Shaping an antibody against an ArnR1-like winged helix protein

A phenylalanine ends the target sequence, just past a helix, and offers its ring to both chains of an antibody Fv. Around it lie hydrophobic side chains, acidic residues and an arginine. The target is an ArnR1-like winged helix-turn-helix domain-containing protein from the TACK group.

Target sequence: MARIKRSRIELYADVLNALRVHHEGCRITKLSYGANMPVDRIKKTVDELISHGLIARRTDDAGIYVLTVRGWDFLEAF

Starting antibody: VH: EVQLVESGGGLVQPGGSLRLSCEASEITLKNKFMNWVRQAPGKGLEWVSIISDIDLTSYADSVKGRFTISRDNSKNTMYLQMNSLRAEDTAVYYCARLRRRGALDFWGQGTLVTVSS VL: QSVLTQPPSVSAAPGQKVTISCSGSSSNIGSRSVSWYQQLPGTAPKLLIYDDNKRASGIPDRFSGSKSGTSATLGITGLQTGDEADYYCGTNDYSLVGYVFGGGTKLTVL

Structure prediction before any mutation:
Amino acid sequence: MARIKRSRIELYADVLNALRVHHEGCRITKLSYGANMPVDRIKKTVDELISHGLIARRTDDAGIYVLTVRGWDFLEAF
Amino acid sequence: EVQLVESGGGLVQPGGSLRLSCEASEITLKNKFMNWVRQAPGKGLEWVSIISDIDLTSYADSVKGRFTISRDNSKNTMYLQMNSLRAEDTAVYYCARLRRRGALDFWGQGTLVTVSS
Amino acid sequence: QSVLTQPPSVSAAPGQKVTISCSGSSSNIGSRSVSWYQQLPGTAPKLLIYDDNKRASGIPDRFSGSKSGTSATLGITGLQTGDEADYYCGTNDYSLVGYVFGGGTKLTVL
Repeated sequence: MARIKRSRIELYADVLNALRVHHEGCRITKLSYGANMPVDRIKKTVDELISHGLIARRTDDAGIYVLTVRGWDFLEAF
Repeated sequence: EVQLVESGGGLVQPGGSLRLSCEASEITLKNKFMNWVRQAPGKGLEWVSIISDIDLTSYADSVKGRFTISRDNSKNTMYLQMNSLRAEDTAVYYCARLRRRGALDFWGQGTLVTVSS
Repeated sequence: QSVLTQPPSVSAAPGQKVTISCSGSSSNIGSRSVSWYQQLPGTAPKLLIYDDNKRASGIPDRFSGSKSGTSATLGITGLQTGDEADYYCGTNDYSLVGYVFGGGTKLTVL
């Protein structure tokens, strides 16, 4: 049986949901695991989410990603 | 006062197509989460589709591959392109804005789509 | 049928109190804010309650909402004949990647 491929919106929601359960934010490897994405894919997805303003790098540690207010709104719409 | 006005409904044969419009006033649709919700005669509310603040879309399984939601920010209008229409698509179609925390806070008055031979 | 489960009907006399339940799952009510909608006969739905327990603008305080676990409840006190309507719960469902409603509850005031 062929595996159902996630749409772009589902991939975004999975990353945002992974961040939702980690209030202090996550590094890329934890996001890769939490969203069930290879590191190459998660890096691209994170860059897209940052460009949309849905996540941001934490101000005290740019290696940690956090949800923005817009990211919460996006996640809660799905 | 915020208004959402749907149009484009009508009578169509099975297999036909229609495009619904939802024109907004007193709010801008740009960067908003907008939805189509339908209600078959005598039935409950059924979510149809959403377009997100960044123009990503999602659809109910019953309409995937047949319906397309879109938005034209220059006209402050949202659309629902409905193809391969079936009798079970007969309903009043509402547009509604989703605000944060999952609330559909503004609704239009609806436009009736009848799919019948 | 509907993802969220509501009783199909409830009834009570004028001045009485009624509650309407809405049962869901962890992918919707358990993780997302619940809203309630009133649909008077022949009209579009309107928002009554949002964010589980907050009243929309212009909604009298005899309407209330609450949530516990994967269930939500709409309460209506001081029932009036003008409250006869269909009532729907609604919330986002992240597993379906969309919005979901209950099947609706017809309130009769007799």

Every structure and outcome here reflects a computed picture of the interface, and none was measured in a laboratory. Numbering is sequential along each chain, not by an antibody scheme. Each variant is built on and compared with the reference, the best design so far.

What does light-chain R32K/D52N do to the starting design? It comes out far ahead in the prediction and becomes the reference. In CDR-L1, R32 rests against target E76 but sits near the like charge of target R20. Lysine keeps the hydrogen bond to the target L75 backbone without that close approach, and heavy-chain R101 gains a backbone hydrogen bond to target E76. Reduced repulsion may explain the gain, though D52N in CDR-L2 could contribute despite having no lasting target contact.

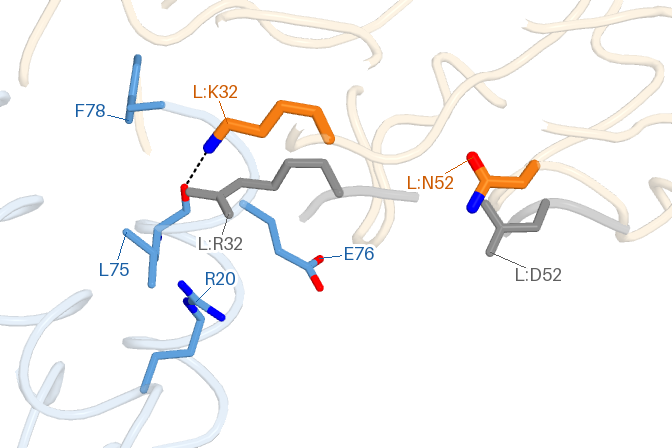
Light-chain R32K/D52N with target R20, L75, E76 and F78, showing old side chains in gray, new ones in orange and target residues in blue. Throughout, dashed lines are the polar contacts of just the one model drawn; some don't hold up in repeat predictions, and the text doesn't count them.

How does heavy-chain F33Y fare? The prediction puts it ahead, and it is carried forward. The CDR-H1 ring still lies against target D73, A77 and F78, while its packing with target F74 gives way to a hydrogen bond to that residue's backbone. The added hydroxyl probably supplies a polar anchor while preserving most of the aromatic fit.

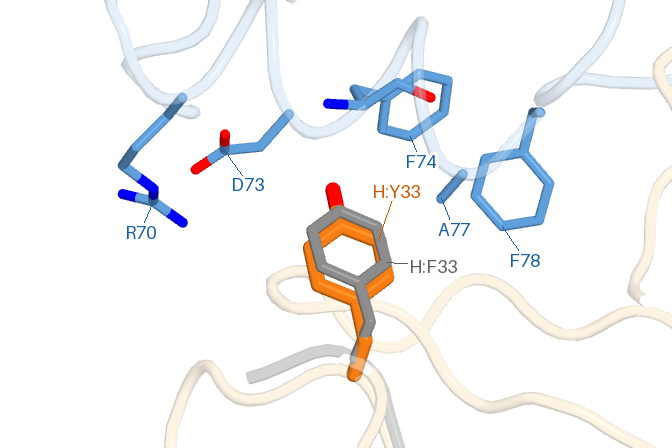
Heavy-chain F33Y with target R70, D73, F74, A77 and F78.

What happens with heavy-chain R100N and light-chain Y94R? The variant comes out about level, so the reference stays. Asparagine in CDR-H3 gives up arginine's packing and salt bridge with target D73, while light-chain position 94 only grazes target F78 either way. New packing, of heavy-chain Y33 with target F74 and light-chain V97 with target E10, may offset the loss.

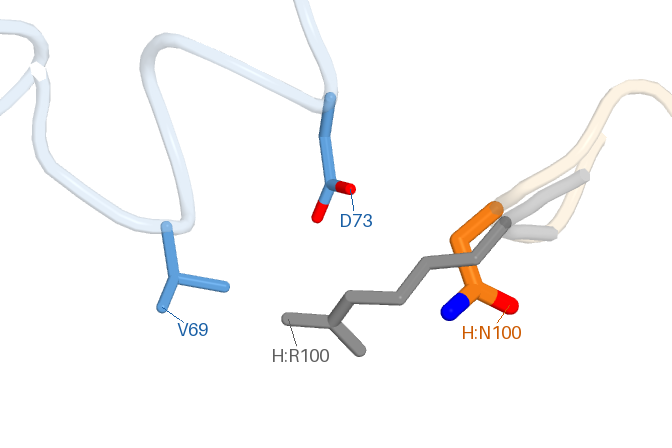
Heavy-chain R100N beside target V69 and D73.

Where does heavy-chain I50L/S52G land? Behind the reference in the prediction. Both CDR-H2 positions originally touch target F78. Leucine maintains its contact, but glycine has no side chain to offer. Target F74 also loses its hydrogen bond with heavy-chain Y33 and its packing with heavy-chain I54, suggesting that the pair loosens the surrounding fit.

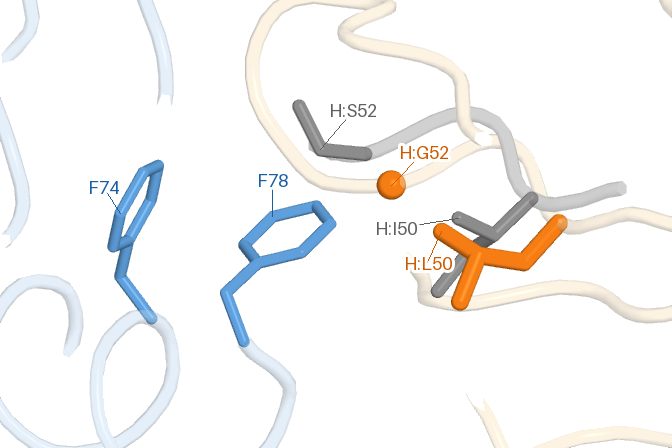
Heavy-chain I50L/S52G with target F74 and F78.

And heavy-chain R100N paired with light-chain S33N? This variant comes out behind. Light-chain N33 retains a backbone hydrogen bond to target E76 and adds one through its side chain, but the salt bridge to target D73 is lost. The new neutral bond may be too little to replace a charge pair.

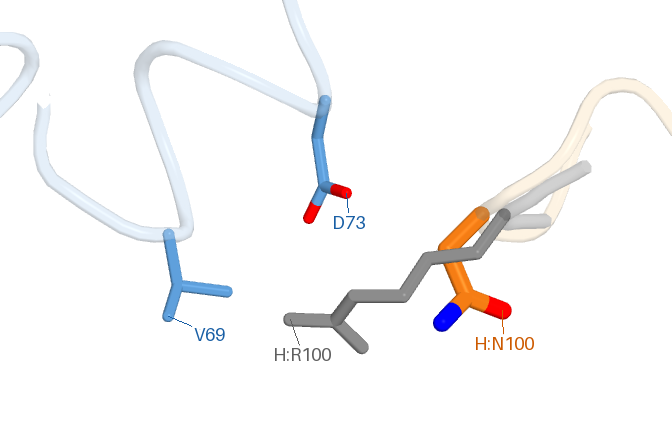
Heavy-chain R100N facing target V69 and D73.

What comes of heavy-chain Y33L/I54E? It falls far behind, and the prediction cannot place the antibody reliably, so there are no new contacts to interpret. Leucine lacks the hydroxyl that can bond to the target F74 backbone, and glutamate puts a charge where isoleucine meets target Y12, H52 and F74. Either could be costly.

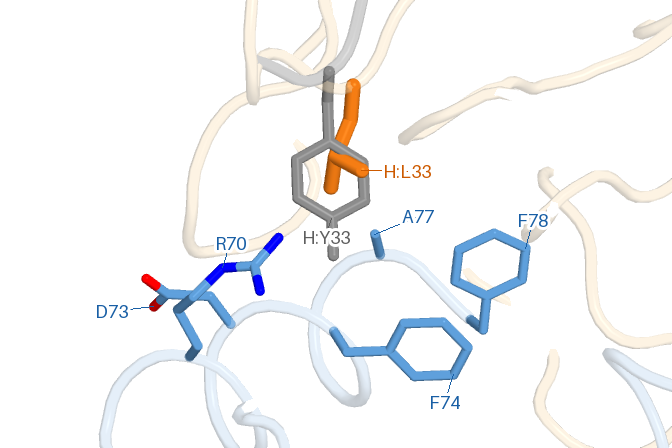
Heavy-chain Y33L with target R70, D73, F74, A77 and F78.

How does light-chain N92L/V97I compare? It trails in the prediction. In CDR-L3, leucine keeps asparagine's contact with target A77 but loses E76, while isoleucine adds target E10 to valine's I9 and F78. Heavy-chain R101 gains a salt bridge to target E76, and heavy-chain L98 leaves target A77. A polar residue may suit position 92 beside the acidic surface, but these mixed changes do not settle the cause.

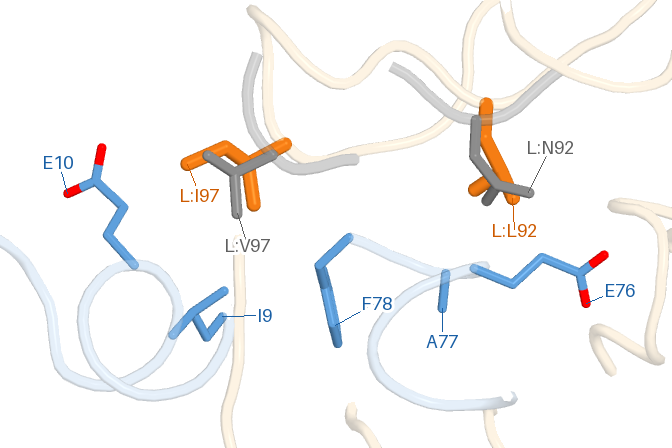
Light-chain N92L/V97I with target I9, E10, E76, A77 and F78.

What about heavy-chain L56F with light-chain G98M? The pair comes out far behind. In CDR-H2, phenylalanine meets the same target residues as leucine: R8, I9, Y12 and F74. Methionine finds no lasting contact where glycine skims target A77. Meanwhile heavy-chain Y33 loses target F78 and light-chain V97 loses target I9, so the extra bulk may displace neighbors.

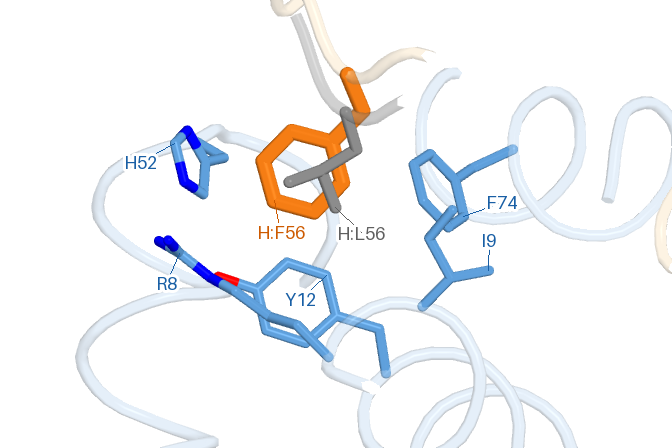
Heavy-chain L56F among target R8, I9, Y12, H52 and F74.

What follows from heavy-chain N31G and light-chain V97Y? They come out ahead in the prediction, and both enter the reference. Tyrosine keeps valine's contacts with target I9 and F78 and extends to E10. Glycine in CDR-H1 gives up only a faint touch on target R70, although heavy-chain I54 also parts from target F74. Broader coverage by the ring is a plausible reason, but neither mutation is tested alone.

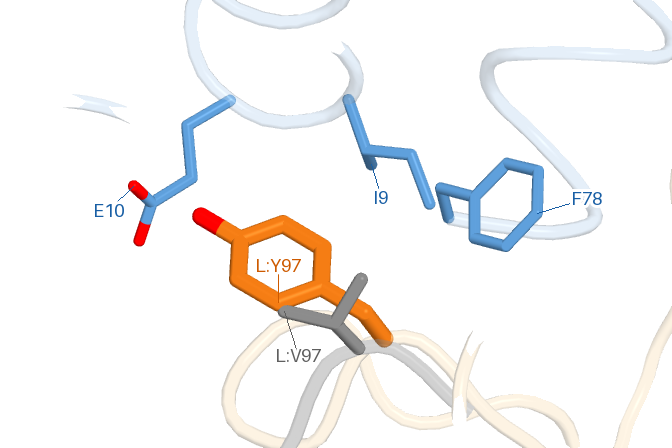
Light-chain V97Y with target I9, E10 and F78.

What does heavy-chain Y33Q do? It drops far behind the new reference. Glutamine hydrogen-bonds to the backbone of target D73 instead of F74, and the ring's packing against target D73, A77 and F78 disappears. Despite new light-chain hydrogen bonds to target N17 and R20, a flexible amide seems a poor substitute for tyrosine.

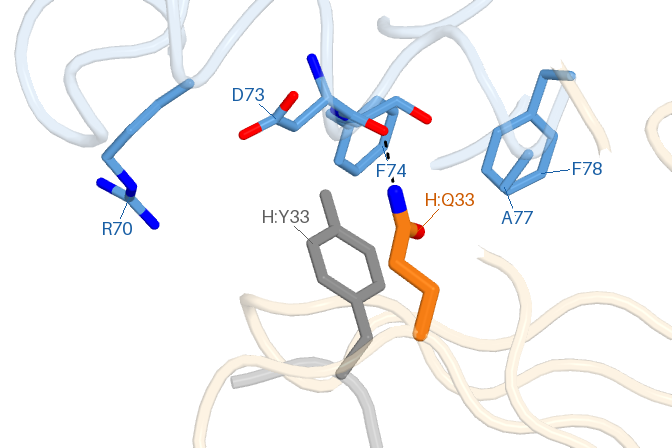
Heavy-chain Y33Q with target R70, D73, F74, A77 and F78.

How do heavy-chain L56F and light-chain K32L fare together? The prediction leaves them far behind. Phenylalanine again reaches no new target residue, while leucine cannot make lysine's hydrogen bonds to the backbone of target L75 and E76. Target A77 also loses contact with heavy-chain L98 and light-chain N92. A looser hold on the helix end may be responsible, though the larger ring could share the blame.

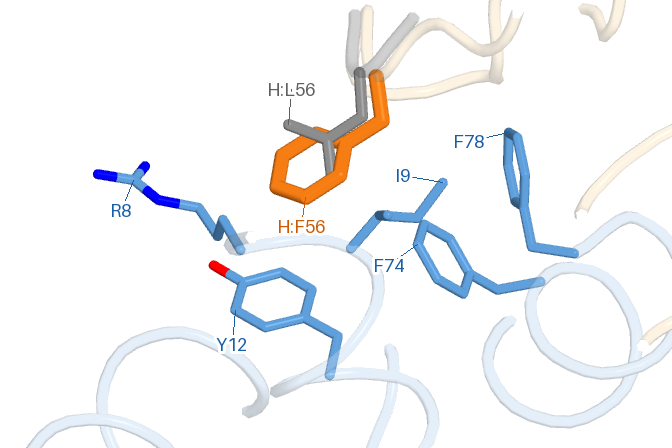
Heavy-chain L56F with target R8, I9, Y12, F74 and F78.

What if heavy-chain R100N comes with light-chain G98Y? The variant ends up far behind. The salt bridge to target D73 goes, and the new tyrosine only brushes target F78. Light-chain Y97 gains target A13 and D14, but heavy-chain contacts with target R8 and Y12 are lost, as is the light-chain K32 bond to target E76. Since R100N is tolerated in another pairing, bulk at position 98 may be shifting the interface.

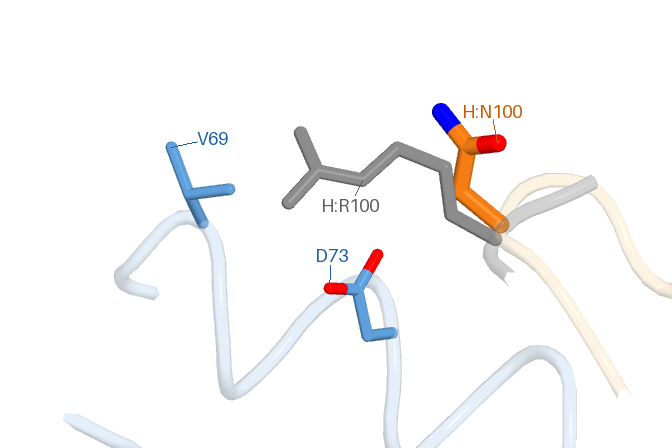
Heavy-chain R100N near target V69 and D73.

Where does heavy-chain Y33M stand? It comes out far behind in the prediction. Methionine lies against target F74, A77 and F78, but loses both the D73 contact and the hydrogen bond to the F74 backbone. Light-chain Y97 also slips off target I9. Taken with phenylalanine and glutamine, this suggests that the position benefits from a ring and a hydrogen-bonding tip together.

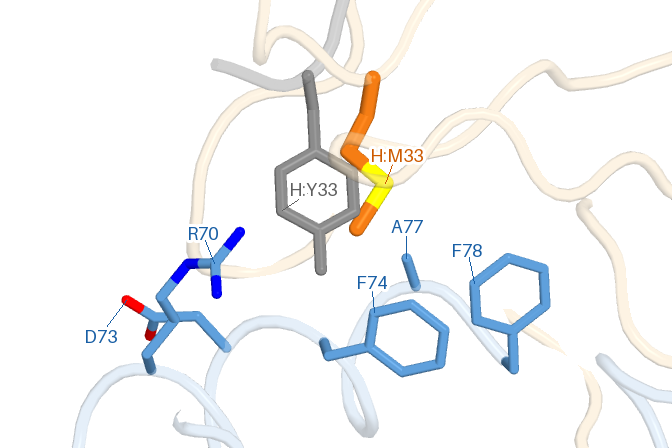
Heavy-chain Y33M with target R70, D73, F74, A77 and F78.

What results from heavy-chain L56V with light-chain K32L? This pairing lands far behind. The shorter valine keeps target I9, Y12 and F74 but no longer reaches R8, and leucine again forfeits the bonds to the target L75 and E76 backbone. Both K32L variants fare badly, which points to the lysine without isolating it, since both also alter heavy-chain L56.

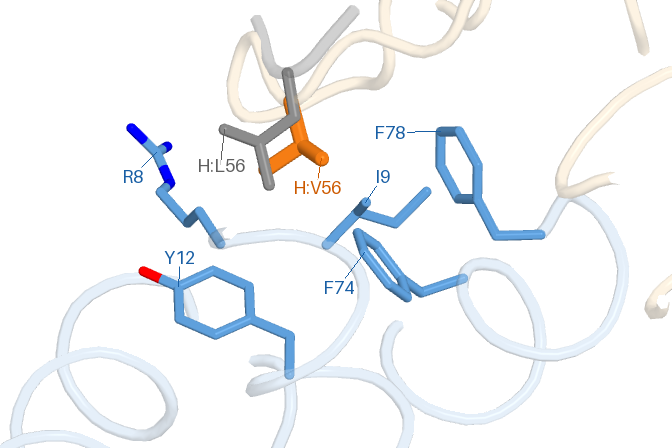
Heavy-chain L56V with target R8, I9, Y12, F74 and F78.

How does heavy-chain S52V/D53Y turn out? The prediction places it far behind. Valine touches target F78 as serine does. Tyrosine trades aspartate's salt bridge with target R70 for packing against target L54 and R70 and a hydrogen bond to the target H52 backbone. Heavy-chain Y33 also shifts from target F78 to F74. The added contacts may not repay the lost charge pair, though valine's branching could matter too.

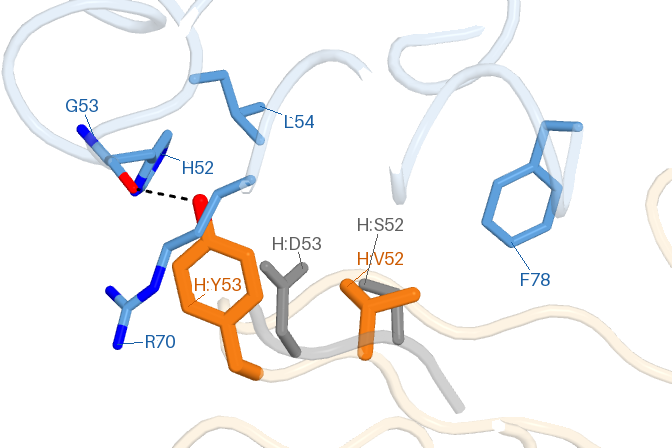
Heavy-chain S52V/D53Y with target H52, G53, L54, R70 and F78.

The best design overall carries heavy-chain N31G/F33Y and light-chain R32K/D52N/V97Y. It comes out far ahead of the start in the prediction, with moderate confidence in the modelled interface.

Final antibody: VH: EVQLVESGGGLVQPGGSLRLSCEASEITLKGKYMNWVRQAPGKGLEWVSIISDIDLTSYADSVKGRFTISRDNSKNTMYLQMNSLRAEDTAVYYCARLRRRGALDFWGQGTLVTVSS VL: QSVLTQPPSVSAAPGQKVTISCSGSSSNIGSKSVSWYQQLPGTAPKLLIYDNNKRASGIPDRFSGSKSGTSATLGITGLQTGDEADYYCGTNDYSLYGYVFGGGTKLTVL

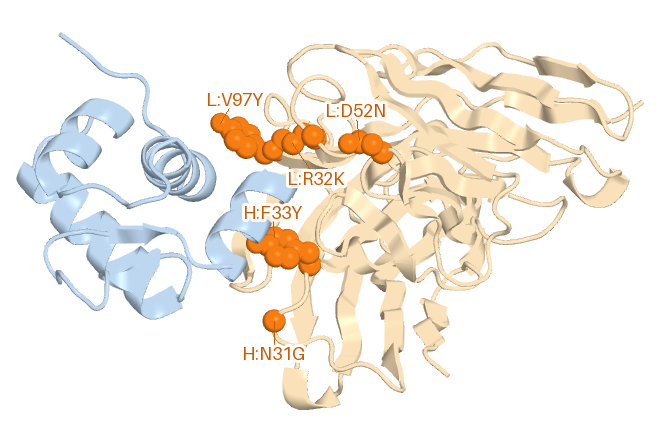
The whole final complex, with the target pale blue, the antibody pale orange and side chains that differ from the start as orange spheres.

So what does this target want from a binder? The predictions most clearly favor tyrosine at heavy-chain position 33, covering target D73, A77 and F78 while bonding to the F74 backbone. The other preferences rest on paired mutations and are less certain. On the hydrophobic patch, they favor aliphatic heavy-chain I54 and L56 around target Y12, heavy-chain I50 and a small S52 against target F78, and an aromatic light-chain Y97 across target I9, E10 and F78. Around that patch, they favor light-chain K32 donating hydrogen bonds to the helix end, polar light-chain N92 beside target E76, and acidic heavy-chain D53 opposite target R70. Basic heavy-chain R100 complements target D73, though one variant loses it without falling behind.

The predictions argue against removing the ring at heavy-chain 33, resizing heavy-chain L56, adding bulk at light-chain G98, or making light-chain 32 hydrophobic. They favor a design that adds contacts while leaving its backbone hydrogen bonds and existing packing largely in place.